Changing a nanobody against a MaoC family dehydratase

The target was a MaoC family dehydratase from a Chloroflexota bacterium.

Target sequence: MVIKTENLIGRSAEVTTKITSEVISRFAELCGDENPIHLSDEAAALQGFKGRIAHGVLQASFLSAIVGMELPGPGSVLQQMELKWLKPCYVGDEIRISLEITEAHESVQTVICKALITNQRGEVISRGRLQVGVGGLHG

Starting nanobody, numbered sequentially along the chain: QVQLQESGGGLVQAGGSLRLSCKASGIILSSYRTTWYRQAPGKERELVALITTGGSTETVDSVKGRFTISRDNVQNTVYLEMNNLKPEDTAVYYCNALRIVTEENYWGQGTQVTVSS

Backbone model:
């Protein structure tokens, strides 16, 4: 089935989530990245951080969830992700992950999305560009 | 030259009302997510209310039912109507305009709101 892609440009989705120490600890265990800067305030402080920081790739996992569940939604396939981390994400932060479709390519059934992640203080902590296949969207 | 200019702050008695304005020049606010933040002395800046490009609004629980955000596209201005003000609402209020596709993130200088008991 060929999906008409022109109607997708400008559509957006966002999710807000709280970054708790439990979330970070479980992610560290799951993926094996137990770098002390994620698990120990003392270790993080030695590197100049105010406290434990979340894994940068945890943010990528939330972008994957928005793509797969919200926009474009089930049946989509995340093909590329470029993500730049601009500021640390600390335990206790509430982040807002925002995604918008900026390009659509009907012949290859793909869209390009821009992402921004902001914290509760209004700081942009990460930005991203995603390429997503939409030929499998559930109609 | 992009500029966000807040106004409408001041000193008010508890239970009183104020309307803050954020007037933009150099950009069209309807193309931006516009957010009011506030920062009380000794505290971190926090989100209060936002209005999306599509006109949907969100407010935090602590001000829900008391504060209303709105946008006037003709005046290129976003408002924060604050009712039943409490001493804990005392803060500098900042206007922020964010656009995802261009990664633009503009801040105003802030306007002081002081609520006396």
């Amino acid at each position: 089935m060929v999906i008409k892609t022109e109607n997708l440009i400008g559509r957006s989705a966002e999710v807000t989530t709280k970054i708790t120490s439990e979330v970070i600890s479980r992610f560290a265990e799951l993926c094996g990245d137990e770098n002390p800067i994620h698990l120990s305030d003392e270790a993080a402080a030695l590197q100049g951080f105010k406290g434990r920081i979340a894994h940068g790739v945890l943010q990528a996992s939330f972008l994957s969830a928005i793509v797969g569940m919200e926009l474009p939604g089930p049946g989509s396939v995340l093909q590329q992700m470029e993500l730049k981390w601009l500021k640390p994400c600390y335990v206790g932060d509430e982040i807002r992950i925002s995604l918008e479709i900026t390009e659509a390519h009907e012949s290859v059934q793909t869209v390009i999305c821009k992402a921004l992640i902001t914290n509760q203080r209004g700081e942009v902590i990460s930005r991203g560009r995603l390429q997503v296949g939409v030929g499998g969207l559930h109609g | 030259q992009v500029q966000l200019q807040e106004s409408g702050g001041g000193l008010v008695q508890a239970g009183g009302s104020l309307r803050l304005s954020c007037k933009a020049s150099g950009i069209i606010l309807s193309s931006y997510r516009t957010t009011w933040y506030r920062q009380a002395p000794g505290k971190e800046r926090e989100l209060v209310a936002l209005i999306t490009t599509g006109g949907s609004t969100e407010t935090v629980d602590s001000v829900k039912g008391r504060f209303t955000i709105s946008r006037d596209n003709v005046q290129n201005t976003v408002y924060l109507e604050m009712n039943n003000l409490k001493p804990e609402d005392t803060a500098v209020y900042y206007c922020n305009a964010l656009r995802i596709v261009t990664e633009e993130n503009y801040w105003g200088q802030g306007t002081q709101v002081t609520v006396s008991s």

All structures and effects on binding described here came from computational prediction, and none was measured in a laboratory.

The first mutant carried V101I in the binder's CDR3. The valine had packed against target E100 and T102, and its backbone had hydrogen-bonded to target K114. The mutant ranked lower than the starting design, which remained the baseline. Isoleucine kept the packing but lost the hydrogen bond, perhaps because its extra bulk nudged the loop out of place.

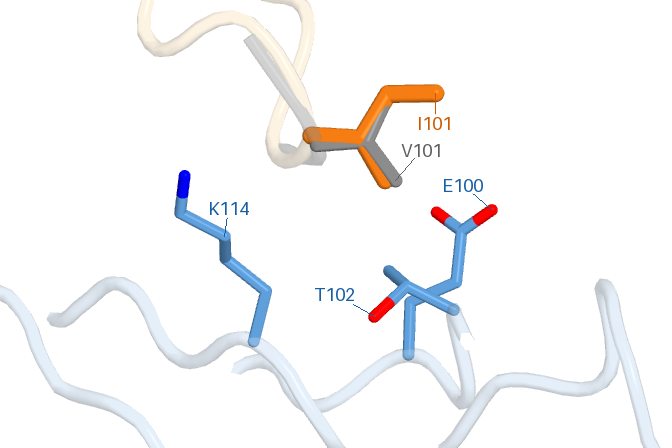
V101I beside target E100, T102 and K114, with the old side chain in gray, the new one in orange and target residues in blue. Only one of the repeated predictions is pictured each time, with dashes for its possible hydrogen bonds; the text goes by what most predictions agree on, which may be fewer bonds.

Next, R33T in CDR1 was paired with E103L in CDR3. Binder R33 had formed a salt bridge with target E14 and a hydrogen bond to S98, while lying near the like charge of R96. Binder E103 had made salt bridges with target K114 and R127 and packed on L116 and R127. The calculation strongly disfavored the pair and gave no reliable binding pose. Both changes removed a charge that had a partner on the target, so either could have been responsible.

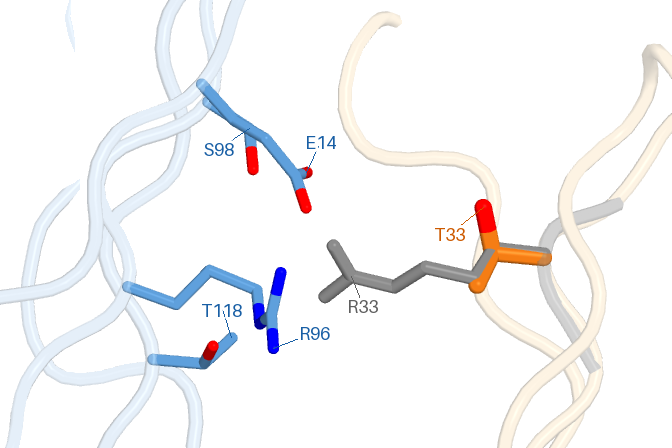
R33T laid onto the baseline pose, with target E14, R96, S98 and T118.

Another mutant combined T53S and E58N in CDR2 with L98F in CDR3. T53 had made no steady contact, E58 had paired with target R96 while sitting near the acidic E14, and L98 had rested on target L116. It ranked far lower and could not be placed with confidence. Losing the charge opposite R96 or crowding L116 with a ring might explain this, but the effects could not be separated.

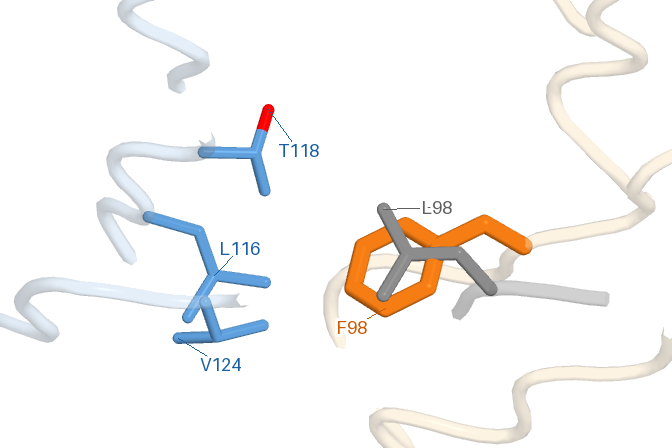
L98F with target L116, T118 and V124.

R33Y and L50Y put tyrosines in place of the arginine that bridged to target E14 and a CDR2 leucine that only grazed target R96. This mutant also ranked far below the baseline, with no dependable pose. Tyrosine cannot replace arginine's positive charge, and the rings may have been too bulky for this polar patch.

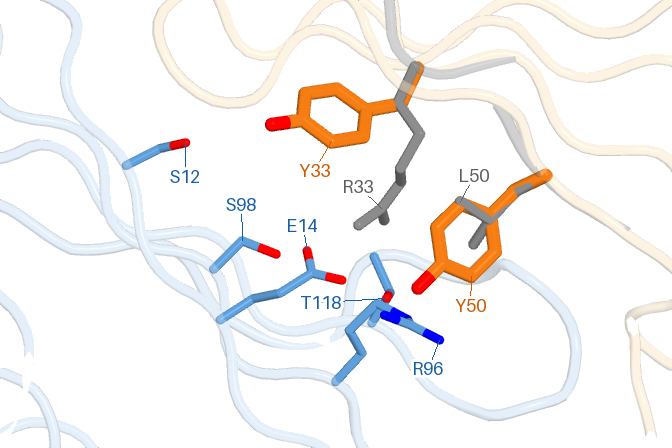
R33Y and L50Y laid onto the baseline pose, near target S12, E14, R96, S98 and T118.

E58D shortened the acid facing target R96, while I100T replaced a CDR3 isoleucine that had packed on target S98, K114 and L116. Together they were heavily disfavored, and the model settled on no clear pose. Reduced reach at 58 and reduced hydrophobic surface at 100 were both possible causes.

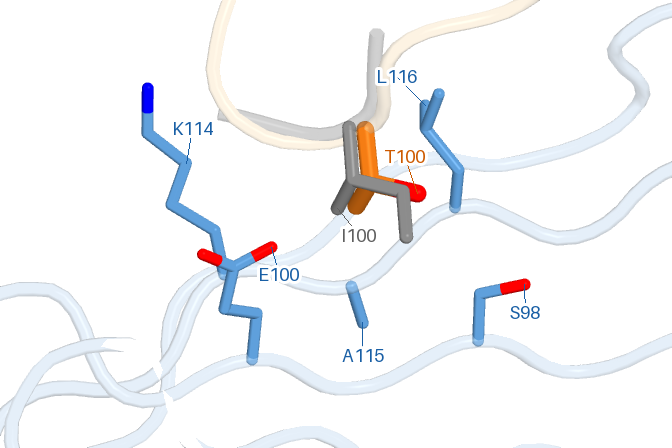
I100T with target S98, E100, K114, A115 and L116.

E103L was then tried alone, replacing the glutamate that lay between target K114 and R127. It ranked far lower, again without a trustworthy pose. Leucine could in principle still pack against target L116, so the likely loss was the pairing with the basic side chains. This change was also sufficient to account for the earlier result with R33T, leaving that substitution's own effect unknown.

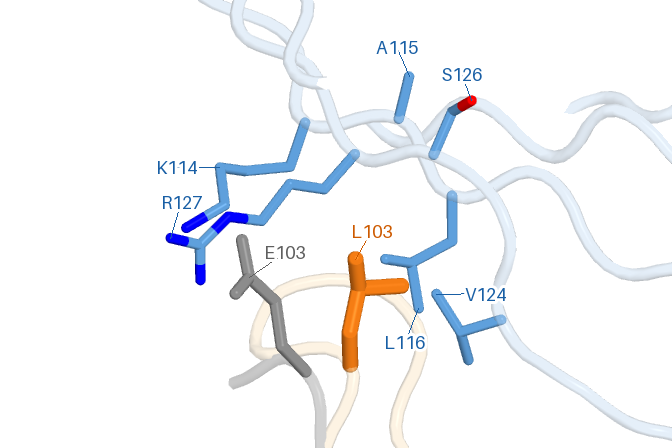
E103L laid onto the baseline pose, with target K114, L116, V124 and R127.

R33Y returned with I100E, altering both the partner of target E14 and the isoleucine lying over target S98, K114 and L116. The calculation disfavored this by a wide margin and left the pose uncertain. Besides losing the arginine's salt bridge, the mutant would have put an acid against hydrophobic L116 and near the target's own E100, a plausible further penalty.

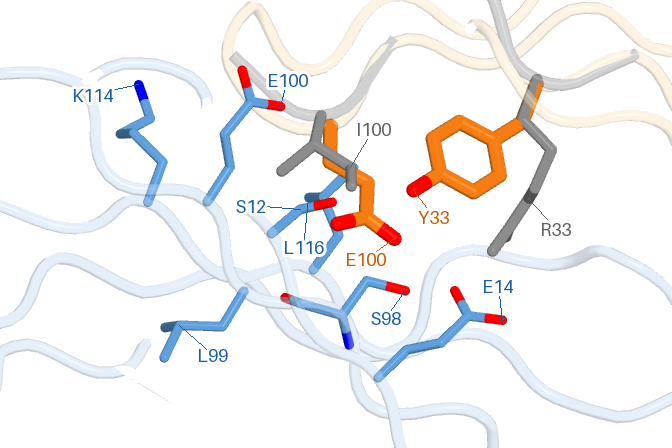
I100E and R33Y laid onto the baseline pose, with target E14, S98, E100, K114 and L116.

I100L and E103D were chemically conservative changes to the CDR3 residues that shared target K114 and L116. The mutant ranked much lower and had no convincing pose. Hydrophobicity and charge were both preserved, which suggested that side-chain shape or length mattered at one or both positions.

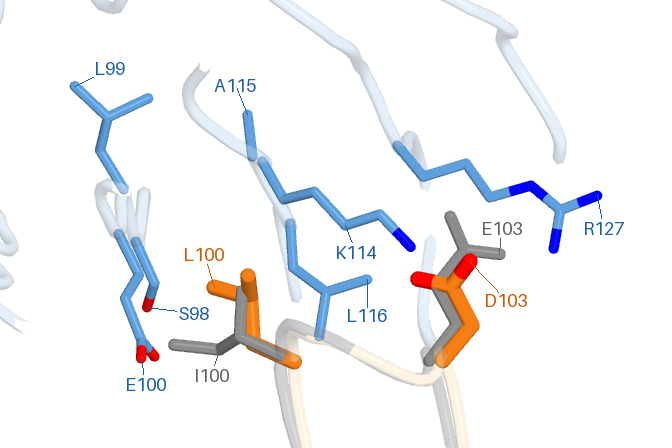
I100L and E103D with target S98, K114, L116 and R127.

I28T changed a CDR1 residue that had no steady contact with the target. It ranked higher and became the new baseline. The threonine made no steady contact either, so the interface offered no explanation. A more polar residue may simply have suited that part of the loop.

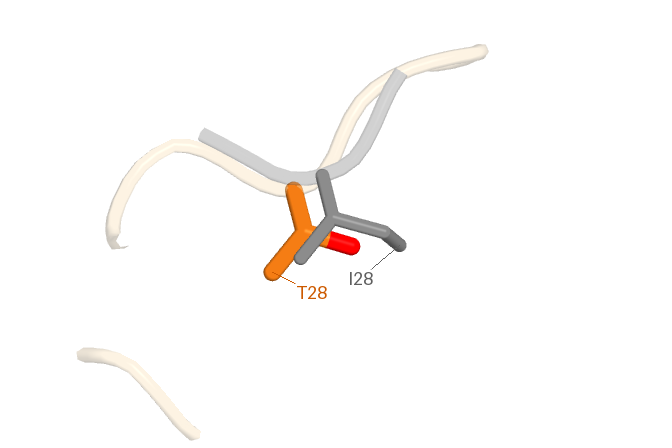
I28T, with no target residue close enough to be drawn.

On this background came E58D alone, at the acid that paired with target R96 and lay near E14. It ranked about level with the baseline and was not kept. Aspartate held the salt bridge without the close approach to E14, while binder L50 now packed on R96 and binder R33 gained a hydrogen bond to target T118. Either acid apparently served here, which pointed toward I100T as the difficulty in the earlier pairing, at least in that setting.

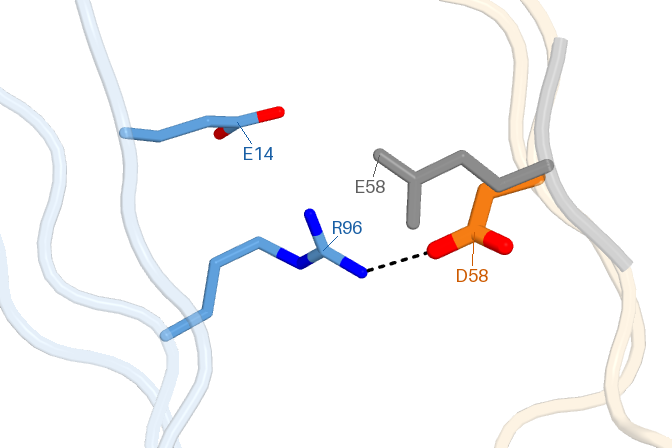
E58D with target E14 and R96.

The same E58D change opposite target R96 was then joined by T53K, at a CDR2 threonine with no steady target contact. The calculation favored this mutant, and both changes entered the baseline. K53 formed a salt bridge with target E100, and the contacts seen with D58 alone reappeared. Binder E103 also packed on target K114, although V101 lost its backbone hydrogen bond to that residue. Since E58D alone had been neutral, the gain probably came from the lysine reaching an acid that threonine could not.

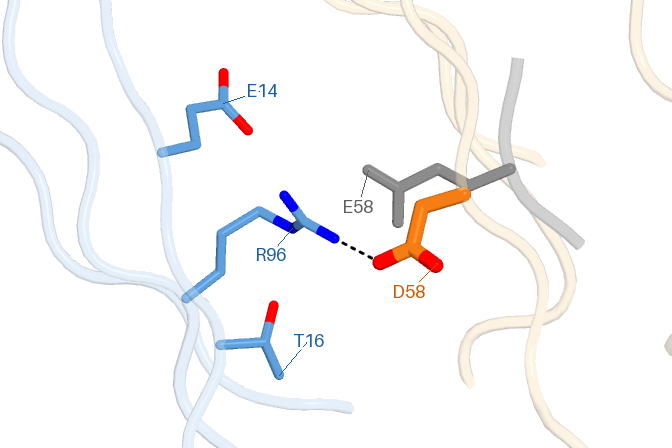
E58D with target E14, T16 and R96.

The next mutant carried L50I, D58N and L98T. Binder L50 and D58 had met target R96, through packing and a salt bridge respectively, and L98 had packed on target L116. It ranked far lower, with no secure pose. As in the earlier mutant with asparagine at 58, the charge was gone, but position 98 had again changed too, so neither could be singled out.

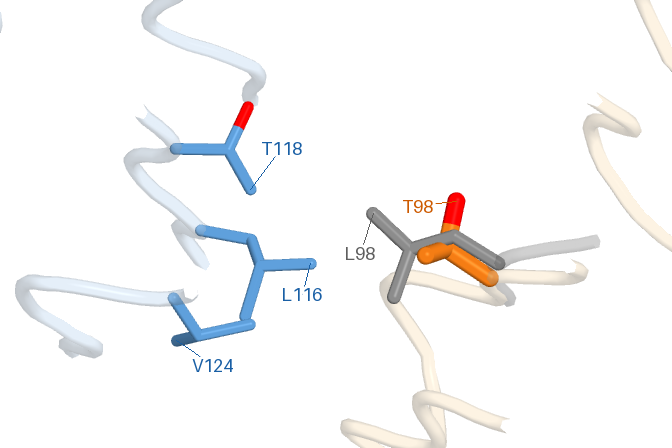
L98T with target L116, T118 and V124.

E103D by itself shortened the glutamate that bridged target K114 and R127 and packed on both of them and on L116. The calculation strongly disfavored it. Aspartate retained the salt bridge to R127 but lost the one to K114, along with the packing. Negative charge was evidently not enough, and glutamate's additional methylene seemed necessary to reach both partners and lie across L116.

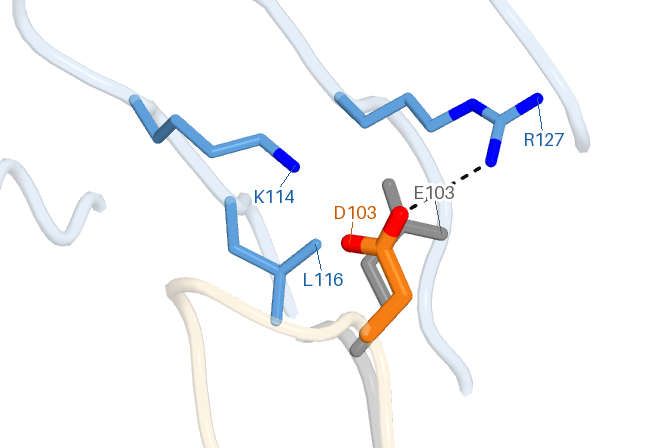
E103D with target K114, L116 and R127.

K53Y and D58A replaced the CDR2 residues that paired with target E100 and R96. This mutant fell far down the ranking and yielded no reliable pose. Neither new side chain could form a salt bridge. Earlier designs had docked without a charge at 53, making the lost acid at 58 a reasonable suspect, though the bulky tyrosine could also have interfered.

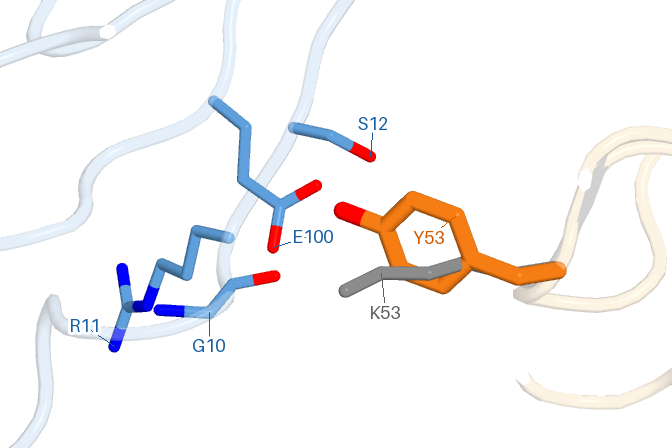
K53Y laid onto the baseline pose, with target G10, R11, S12 and E100.

S31I in CDR1 was combined with I100T and V101A in CDR3. S31 had made no steady contact, I100 had packed on target S98, K114 and L116, and V101 on target E100 and T102. The mutant ranked higher, and all three changes were carried forward. Binder T100 hydrogen-bonded to target S98 and extended its packing to L99, E100 and A115. Binder A101 gave up target T102 but stayed against E100 and made a backbone hydrogen bond to it. I31 had no steady contact. Elsewhere, binder R33 lost its hydrogen bond to target S98 and packed on E14, and binder E103 stopped packing on K114.

I100T had earlier been part of a strongly disfavored mutant, so its effect appeared to depend on context. A smaller neighbor at 101 may have let the loop settle closer to the target's strands, consistent with the lower rank of the larger V101I, but the changes were not tested separately on this baseline.

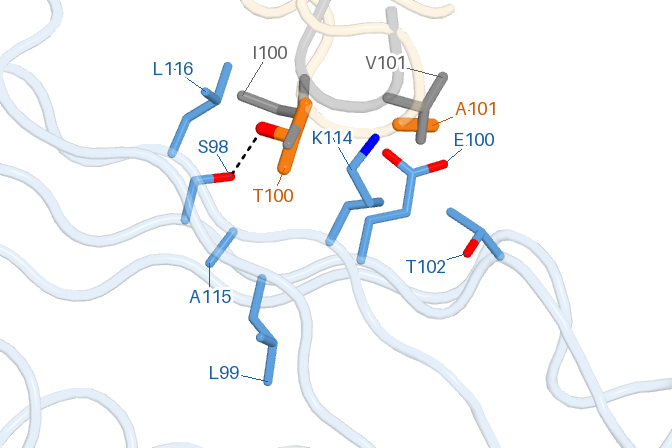
I100T and V101A with target S98, L99, E100, T102, K114, A115 and L116.

R99W and E103N changed a CDR3 arginine that just brushed target L116 and the glutamate bridging target K114 and R127. The calculation disfavored them sharply and found no firm pose. Asparagine is both short and uncharged, which probably sufficed given the other results at 103, so little could be learned about the tryptophan.

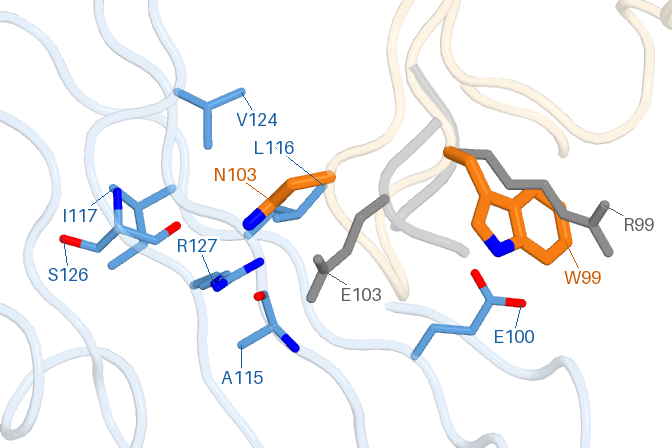
E103N and R99W laid onto the baseline pose, with target E100, L116, V124 and R127.

R33G, E103Q and N105E were tried together. Binder R33 had bridged to target E14, packed on E14 and R96, and hydrogen-bonded to T118. Binder E103 had paired with target K114 and R127, while N105 in CDR3 had scarcely reached target V124. The mutant ranked far lower, and its placement was uncertain. Glutamine kept glutamate's length without its charge and glycine removed the arginine side chain entirely, losses that the new acid at 105 apparently could not offset.

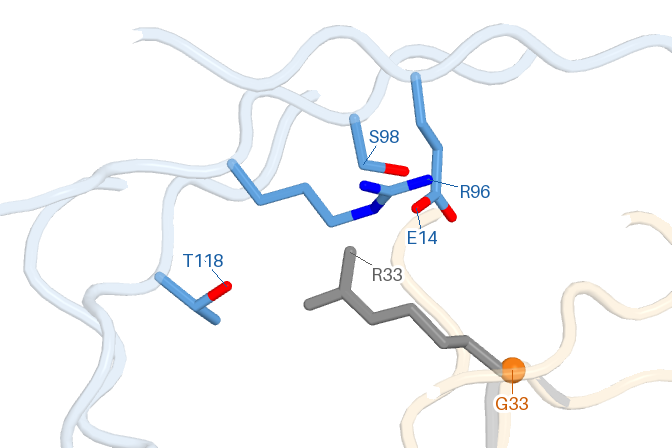
R33G laid onto the baseline pose, with target E14, R96, S98 and T118.

The best design carried I28T, S31I, T53K, E58D, I100T and V101A. It ranked far higher than the start, and its interface was predicted with confidence.

Final sequence: QVQLQESGGGLVQAGGSLRLSCKASGITLSIYRTTWYRQAPGKERELVALITKGGSTDTVDSVKGRFTISRDNVQNTVYLEMNNLKPEDTAVYYCNALRTATEENYWGQGTQVTVSS

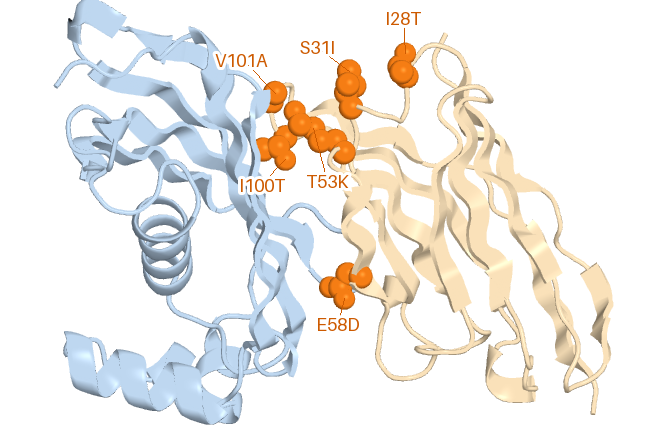
The whole final complex, with the target in pale blue, the binder in pale orange and side chains that differ from the start as orange spheres.

Against this target, the predictions favored a binder that matched the charges exposed along the strands. The clearest preference was for glutamate at binder 103, long enough to pair with both target K114 and R127. They also favored lysine at 53, opposite target E100, and accepted either acid at 58, opposite R96. Arginine at 33 paired with target E14, and every mutant lacking it ranked far lower, although it was never changed alone.

Around target S98 and L116, the favored CDR3 had leucine at 98 and a compact threonine and alanine at 100 and 101, the latter two best regarded as a pair. Binder L50 packed on target R96. The framework residues Y37, E44, R45, L47 and W107 held the target's Q120 to G122 loop through packing, hydrogen bonds and a salt bridge, but were never varied. The predictions argued against shortening or neutralizing E103 and against adding bulk at 101. Less directly, they discouraged removing the charges at 33 and 58 or introducing large aromatic side chains along this face.